Researcher: The target is a phage protein from Archaeoglobales: MSFEKILENKGTLVNLIQISKVDNQGYLEVQETVVQAKMIILPLKSEERQFWQEIGISKAEMKAYTDVDLKTGWQVEVDGKRYTIRAYENYGTYKKAILEAME

The starting binder is a nanobody, numbered sequentially along its chain: EVQLQESGGGLVQAGGSLRLSCAASGRTSIIDEMGWFRQAPGKEREFVAEIILAISYTYYADSVKGRFTISRDNAKNTVYLQMNSLKPEDTAVYYCAAEAPAGLGTFYWGQGTQVTVSS

Modelled complex:
């Protein structure tokens, strides 16, 4: 089964907030672009949270699997709650990310 | 710590089948993915197959697609590699690997099991 089919069957539509800094005549401005993306978002188990806490990501709550491009510092909004992408890895056909709660 | 132990390697004639097993022990609840790599003499280690445990996603190298199947036993921390229609070029040491949910992925490796396919 392809990752695209798994993502279609198990994924949730989320808002991916793409954040960039743009030089505007000597001033650094934050630009946000919101796109919809499909992701499989799962809560981290307690031992998974502990692992991430040991390496300094103390509010890691979720992991995500998707096929769209990701960048550290971008955000994911699902069910009204925002998360920061603190880490991601590109495995070719899919990407895995660790989402940290913003609060 | 995660420890991985492979088994099931051996000598088989071309066209035959083997089933490899990989048992995980230790801190297994942090394992996100398990898979198989192989290394033939004089070559670099290459990817064979993987499974993302939480979503049951499987992925294969093109060279083994349709011939090899990765699976897991939900009751055990064990993954399998069913290898069918074996060819002499499948001869290699097969390594089990596991990835923990770190940003760049921490990989744990088994010691390897030899698979030899004679023509």
């Amino acid at each position: 089964m392809s990752f695209e089919k798994i993502l279609e069957n198990k994924g949730t539509l989320v808002n991916l907030i793409q954040i960039s800094k743009v030089d505007n005549q000597g001033y650094l401005e934050v630009q946000e672009t919101v796109v919809q993306a499909k992701m499989i978002i799962l809560p981290l188990k307690s031992e998974e949270r502990q692992f991430w806490q040991e390496i300094g990501i103390s509010k890691a709550e979720m992991k995500a699997y998707t096929d769209v491009d990701l960048k550290t510092g971008w955000q994911v909004e699902v069910d009204g709650k925002r998360y920061t992408i603190r880490a991601y890895e590109n495995y070719g056909t899919y990407k895995k990310a660790i989402l940290e709660a913003m609060e | 710590e995660v420890q991985l132990q492979e088994s099931g390697g051996g000598l088989v004639q071309a066209g035959g089948s083997l089933r490899l097993s990989c048992a995980a022990s230790g801190r297994t609840s942090i394992i996100d993915e398990m898979g198989w790599f192989r290394q033939a003499p004089g070559k670099e280690r290459e990817f064979v197959a993987e499974i993302i445990l939480a979503i049951s996603y499987t992925y294969y190298a093109d060279s083994v697609k349709g011939r090899f199947t990765i699976s897991r036993d939900n009751a055990k921390n064990t993954v399998y590699l069913q290898m069918n229609s074996l060819k002499p070029e499948d001869t290699a040491v097969y390594y089990c690997a596991a990835e923990a949910p770190a940003g760049l992925g921490t990989f744990y490796w088994g010691q390897g099991t030899q698979v030899t396919v004679s023509s």

Where does it sit?

Modeller: All structures and binding outcomes here are computational estimates, with nothing measured. The site spans target helices carrying Phe3, Ile6, Glu47 and Phe51, strands carrying Lys63, Tyr65 and Lys96, and a loop carrying Tyr91, Thr93 and Tyr94. The binder's CDR1 meets Glu47, Phe51 and both lysines, CDR2 covers Phe3, Ile6, Tyr65 and Tyr94, and CDR3 reaches Trp52, Tyr91 and Lys96.

Researcher: Does the first trial, Ser29 to Leu with Tyr59 to Phe in the binder, weaken the interaction?

Modeller: No, the predicted interaction is essentially unaffected, so the starting design remains the baseline. In CDR1, Leu29 still rests against target Glu47 but lacks serine's hydrogen bond. In CDR2, Phe59 meets target Thr93, where tyrosine had no steady contact. The gains and losses may cancel.

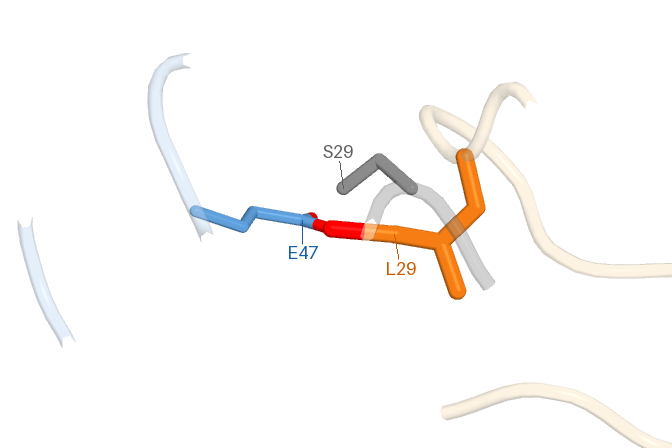
Ser29 to Leu beside target Glu47, with the old side chain gray, the new one orange and target residues blue. Dashes in these pictures mark polar contacts in a single prediction; the text follows the consensus of the predictions, so the two can differ.

Researcher: Can you tell me if Ile52 to Val makes this a weaker binder?

Modeller: Not weaker; predicted stronger, in fact, and it becomes the baseline. This CDR2 residue lies against target Tyr65 and Tyr94 either way. The smaller valine may let the loop settle closer, since binder Ile55 now reaches target Phe3 and binder Tyr57 hydrogen-bonds to target Thr93.

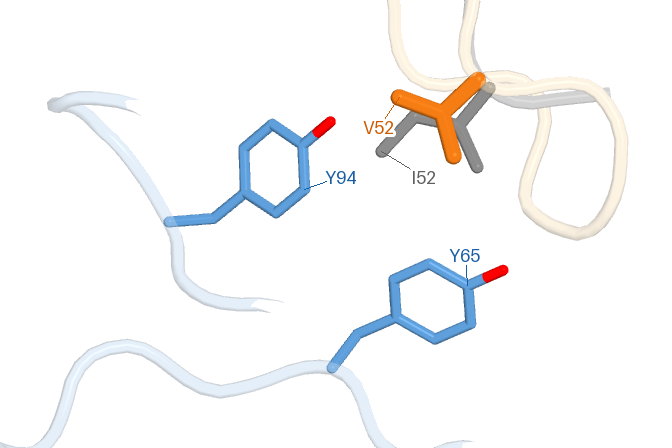
Ile52 to Val beside target Tyr65 and Tyr94.

Researcher: What's the likely effect of Ile30 to Tyr with Tyr57 to Arg?

Modeller: Likely a large loss in binding, so the baseline stands. Ile30 in CDR1 touches target Glu47 and Phe51, while Tyr57 in CDR2 nestles among target Ser2, Phe3, Ile6 and Tyr94. A charge may suit that largely nonpolar patch poorly, but the variant cannot be placed reliably, and neither substitution can be singled out.

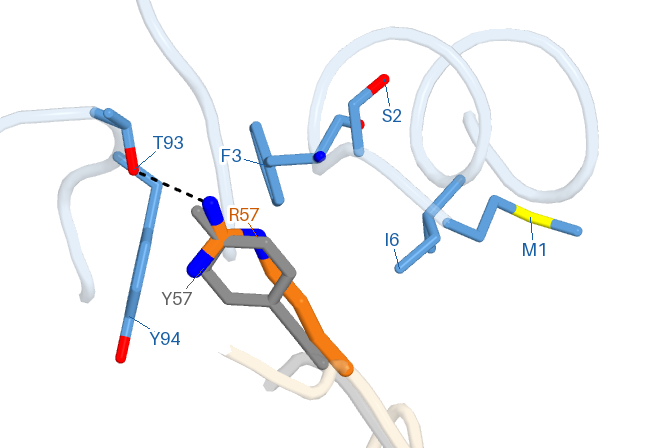
Tyr57 to Arg near target Phe3, Ile6 and Tyr94.

Researcher: Give me a call on Ile30 to Asp with Tyr57 to Gln: keep, cut, or indifferent?

Modeller: Cut; predicted binding worsens sharply, and no dependable bound arrangement emerges. Aspartate would put a negative charge near target Glu47, and glutamine removes the ring lying against target Phe3 and Tyr94. Either could be responsible.

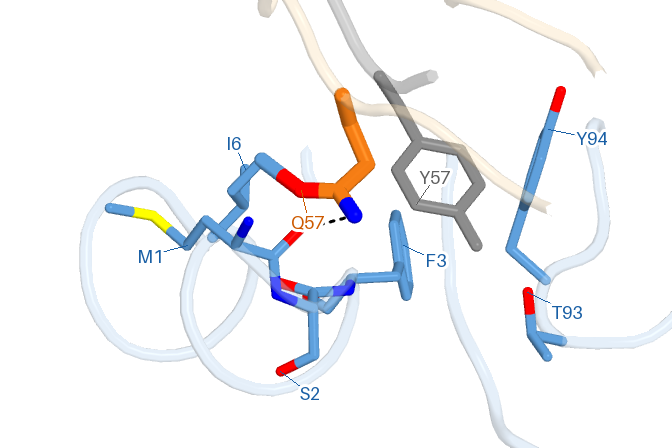
Tyr57 to Gln near target Phe3, Ile6 and Tyr94.

Researcher: Is binding gained or reduced with Tyr57 to Gln alone?

Modeller: Greatly reduced in the prediction, so Tyr57 stays. Even with Ile30 intact, the binder finds no convincing placement. Glutamine can form hydrogen bonds, but presumably cannot replace the broad ring surface offered to the target's first helix and Tyr94.

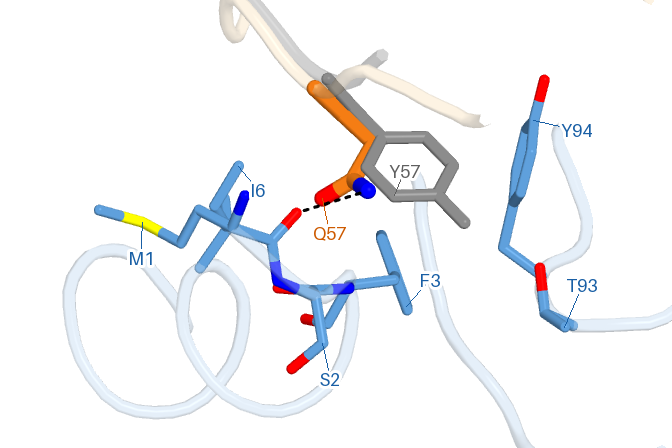
Tyr57 to Gln near target Ser2, Phe3, Thr93 and Tyr94.

Researcher: How does Ser56 to Asp with Ala102 to Gly fare against the baseline?

Modeller: It is predicted to fare better, and both carry forward. In CDR2, Ser56 only grazes target Ile6, whereas Asp56 forms a salt bridge with target Lys10. In CDR3, Ala102 leans on target Lys96, whereas Gly102 just brushes target Phe51 and Trp52. Binder Leu104 takes over against that lysine, and the backbone of binder Gly105 hydrogen-bonds to target Tyr91, though some CDR1 contacts go. The new charge pair, a more flexible CDR3, or both may help.

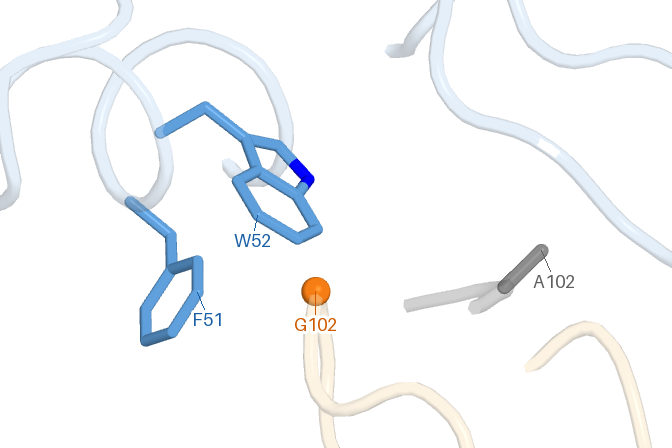
Ala102 to Gly near target Phe51 and Trp52, with the old binder laid onto the new pose.

Researcher: Does Ala54 to Ser with Glu99 to Tyr weaken the interaction?

Modeller: Yes, it weakens the modelled interaction, and the baseline holds. In CDR2, Ser54 hydrogen-bonds to target Lys63, where alanine merely skims target Leu42 and Tyr65. In CDR3, Tyr99 lies against target Tyr91, but gives up glutamate's hydrogen bond to it and salt bridge with target Lys96. Binder Asp56 loses its salt bridge too. In this setting, those losses may outweigh the gains.

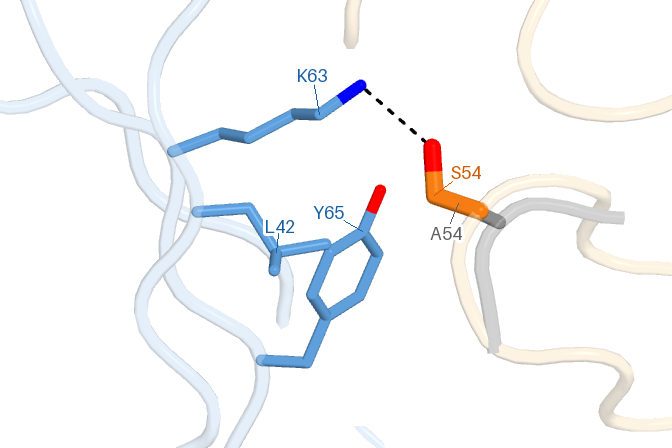
Ala54 to Ser beside target Leu42, Lys63 and Tyr65.

Researcher: Would Tyr57 to Leu make this a weaker binder?

Modeller: Yes, a far weaker one by prediction, so it is dropped. Leucine still touches target Phe3, Ile6 and Tyr94, but loses Ser2 and the hydrogen bond to Thr93. Binder Ile55 also loses its backbone hydrogen bond to target Lys10. Hydrophobicity alone appears insufficient here.

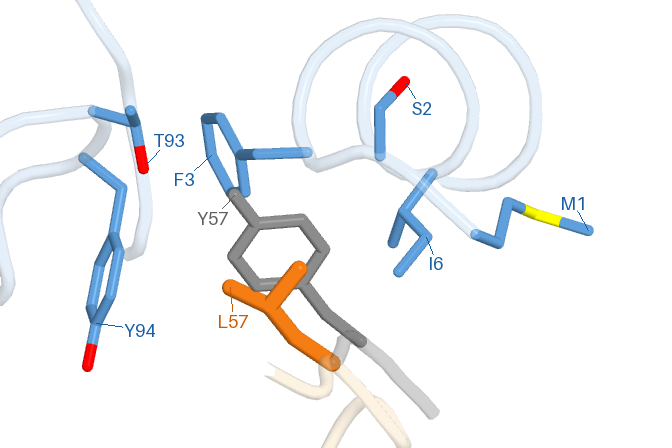
Tyr57 to Leu near target Phe3, Ile6, Thr93 and Tyr94.

Researcher: What's the likely effect of Glu99 to Phe?

Modeller: Likely a large loss in binding, leaving the baseline unchanged. Phenylalanine can supply neither the hydrogen bond to target Tyr91 nor the salt bridge with target Lys96. That is a plausible cause, though the complex is too uncertain to show new contacts.

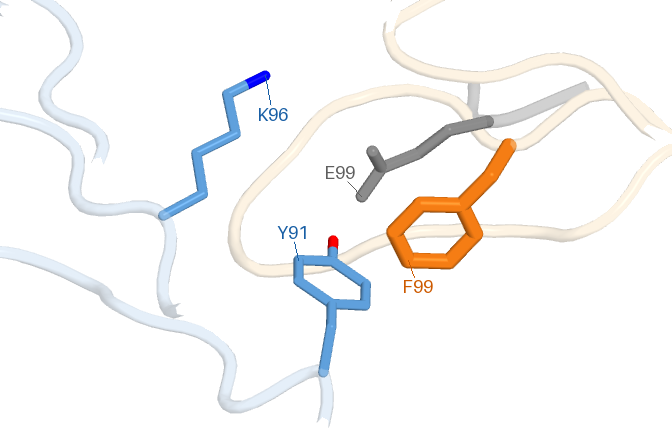
Glu99 to Phe near target Tyr91 and Lys96.

Researcher: Keep, cut, or indifferent on Ser29 to Thr with Tyr57 to Gly?

Modeller: Cut; computed binding worsens greatly, with no trustworthy placement. Threonine might disturb Ser29's backbone hydrogen bond to target Lys45, while glycine removes the whole side chain that meets target Phe3, Ile6 and Tyr94. Earlier trials make losing Tyr57 the likelier cause, but this pair does not isolate it.

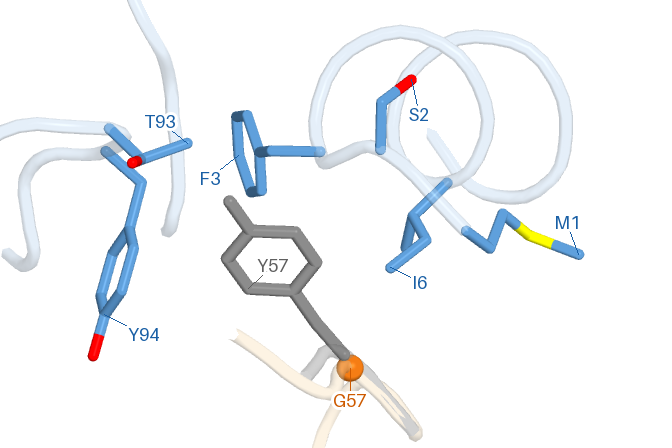
Tyr57 to Gly near target Phe3, Ile6 and Tyr94.

Researcher: Is binding gained or reduced with Tyr57 to His?

Modeller: Predicted binding is much reduced, so tyrosine remains. Histidine keeps the same packing partners and hydrogen-bonds to the backbone of target Met1 instead of to Thr93. Binder Leu104 and Gly105 lose their holds on target Lys96 and Tyr91. The smaller, more polar ring may fit less well, but the local contacts hardly explain so large a drop.

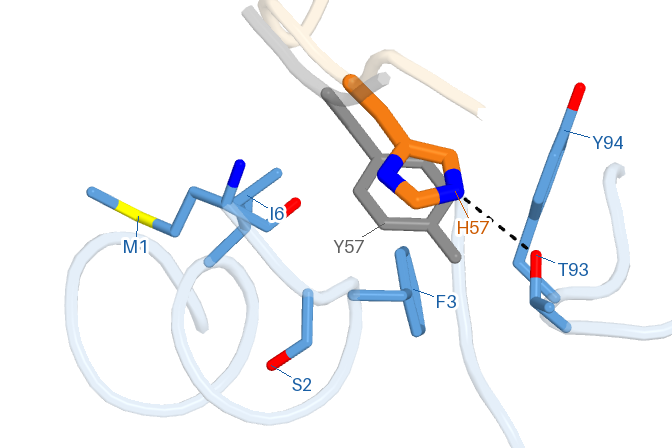
Tyr57 to His near target Met1, Phe3, Thr93 and Tyr94.

Researcher: Briefly, how does Glu33 to Gln with Tyr59 to Arg fare?

Modeller: It fares better in the prediction and becomes the baseline. In CDR1, Gln33 trades a salt bridge with target Lys96 for hydrogen bonds to Lys96 and Tyr94, and rests against Tyr91. Arg59 hydrogen-bonds to the backbone of target Tyr91, a residue the old tyrosine scarcely reaches. A fuller grip on this target loop seems to outweigh losses elsewhere, including binder Asp56's salt bridge.

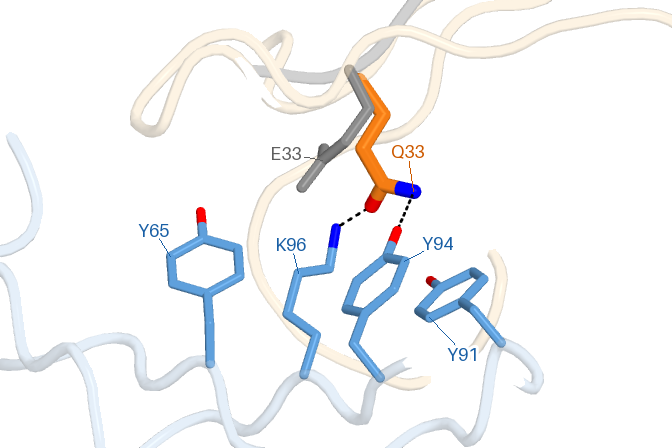
Glu33 to Gln beside target Tyr65, Tyr91, Tyr94 and Lys96.

Researcher: On this baseline, does Ala54 to Ser with Glu99 to Tyr weaken the interaction?

Modeller: No, the predicted interaction tightens, and both are kept. Ser54 now hydrogen-bonds to target Tyr65, which alanine only skims. Tyr99 keeps glutamate's packing against target Tyr91 without its hydrogen bond, and binder Arg59 also settles against that residue. Glu99 already lacks its salbridge to target Lys96 once the binder carries Gln33 and Arg59, so replacing it probably costs less than before. The same pair can hurt or help depending on its neighbours.

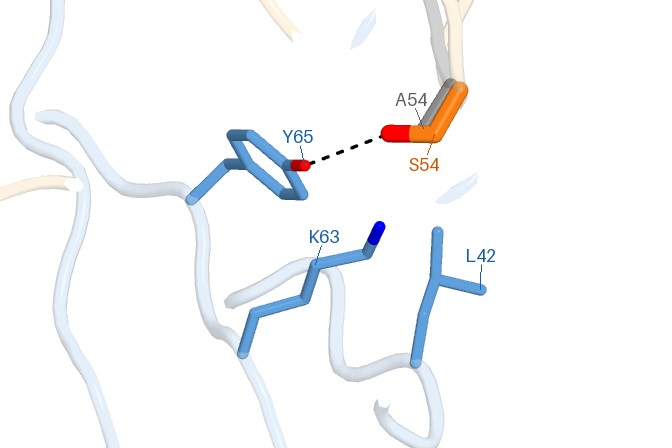
Ala54 to Ser beside target Leu42, Lys63 and Tyr65.

Researcher: Can you tell me if Gln33 to Glu with Ser54 to Ala makes a weaker binder?

Modeller: Yes, it is expected to be far weaker, so neither is adopted. Glu33 keeps the hydrogen bond to target Tyr94 but loses Tyr91 and Lys96, and Ala54 lacks the hydroxyl that bonds to target Tyr65. Binder Glu50 also lets go of target Tyr94, suggesting a wider network is disturbed.

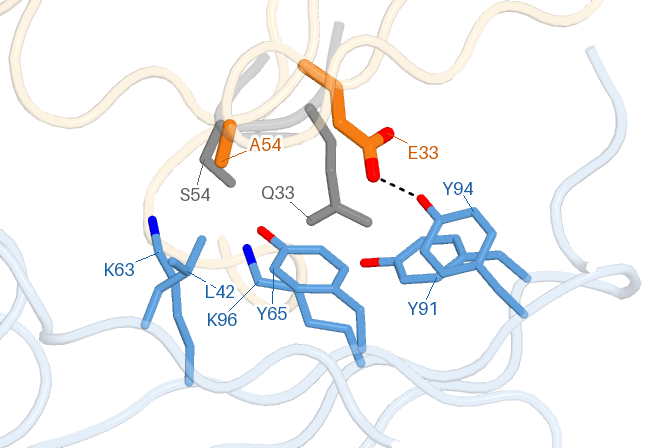
Gln33 to Glu and Ser54 to Ala near target Tyr65, Tyr91, Tyr94 and Lys96.

Researcher: What's the likely effect of Gln33 to Ala with Arg59 to Tyr?

Modeller: Likely a large loss in binding; the baseline stays. Ala33 keeps none of glutamine's steady contacts with target Tyr91, Tyr94 and Lys96. Tyr59 still touches target Tyr94 but loses arginine's packing and hydrogen bond at Tyr91, from which binder Tyr99 also withdraws. Together they appear to loosen the hold on this loop.

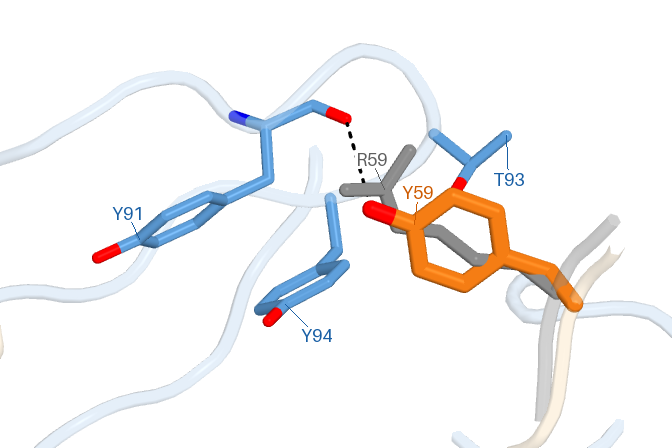
Arg59 to Tyr beside target Tyr91, Thr93 and Tyr94.

Researcher: Your call on Gln33 to Glu with Val52 to Ile: keep, cut, or indifferent?

Modeller: Cut; modelled binding is far worse. Glu33 forms a salt bridge with target Lys96 but gives up Tyr91 and Tyr94, and binder Arg59 loses target Tyr91 too. Ile52 meets target Tyr65 and Tyr94 just as valine does. Since isoleucine was less favorable earlier, both substitutions may contribute.

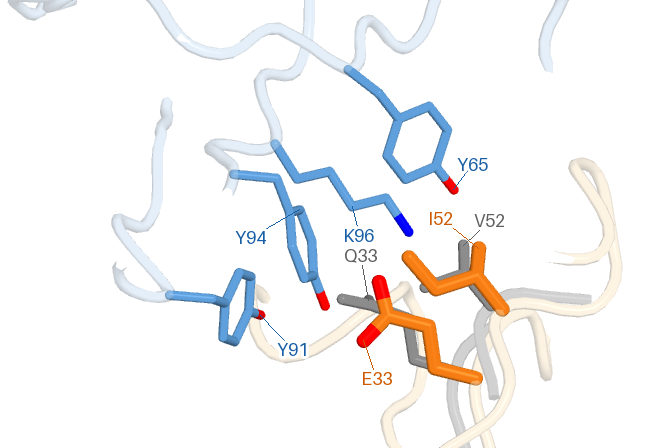
Gln33 to Glu and Val52 to Ile near target Tyr65, Tyr91, Tyr94 and Lys96.

Researcher: Which design is best overall?

Modeller: The one carrying Glu33 to Gln, Ile52 to Val, Ala54 to Ser, Ser56 to Asp, Tyr59 to Arg, Glu99 to Tyr and Ala102 to Gly. It is predicted to bind far better than the start, with a confidently modelled interface: EVQLQESGGGLVQAGGSLRLSCAASGRTSIIDQMGWFRQAPGKEREFVAEIVLSIDYTRYADSVKGRFTISRDNAKNTVYLQMNSLKPEDTAVYYCAAYAPGGLGTFYWGQGTQVTVSS

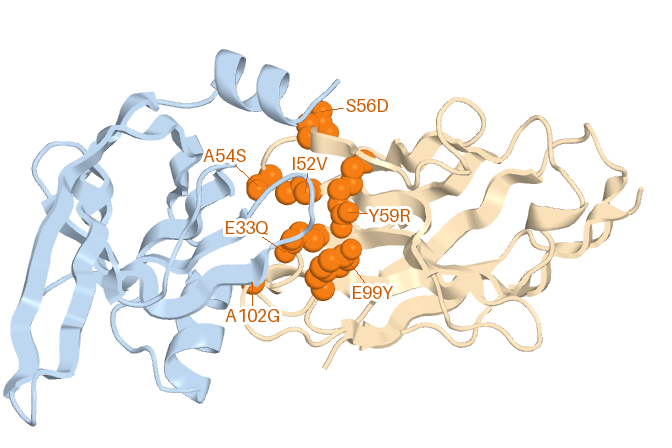
The whole final complex, target pale blue and binder pale orange, with side chains that differ from the start as orange spheres.

Researcher: What does this target want from a binder?

Modeller: The predictions favor tyrosine at binder position 57, its ring against target Phe3, Ile6 and Tyr94, with a hydrogen bond to Thr93. They also favor compact valine over isoleucine at 52, against target Tyr65 and Tyr94.

Around target Tyr91, Tyr94 and Lys96, they favor a network of packing and hydrogen bonds from the binder's neutral Gln33, long Arg59 and unchanged Glu50. With those present, binder Tyr99 and Ser54 help as a pair, meeting target Tyr91 and Tyr65 respectively. Binder Asp56 and Gly102 are likewise supported only as a pair, and neither holds a steady contact in the final complex. Binder Ile30, Pro101 and Leu104 supply nonpolar cover for target Phe51 and Trp52, while binder Arg27 and Asp32 pair with opposite charges.

The predictions argue against replacing Tyr57, even with leucine or histidine, against removing Glu99 while it still bridges to target Lys96, and against combinations that take Gln33 out of the finished network.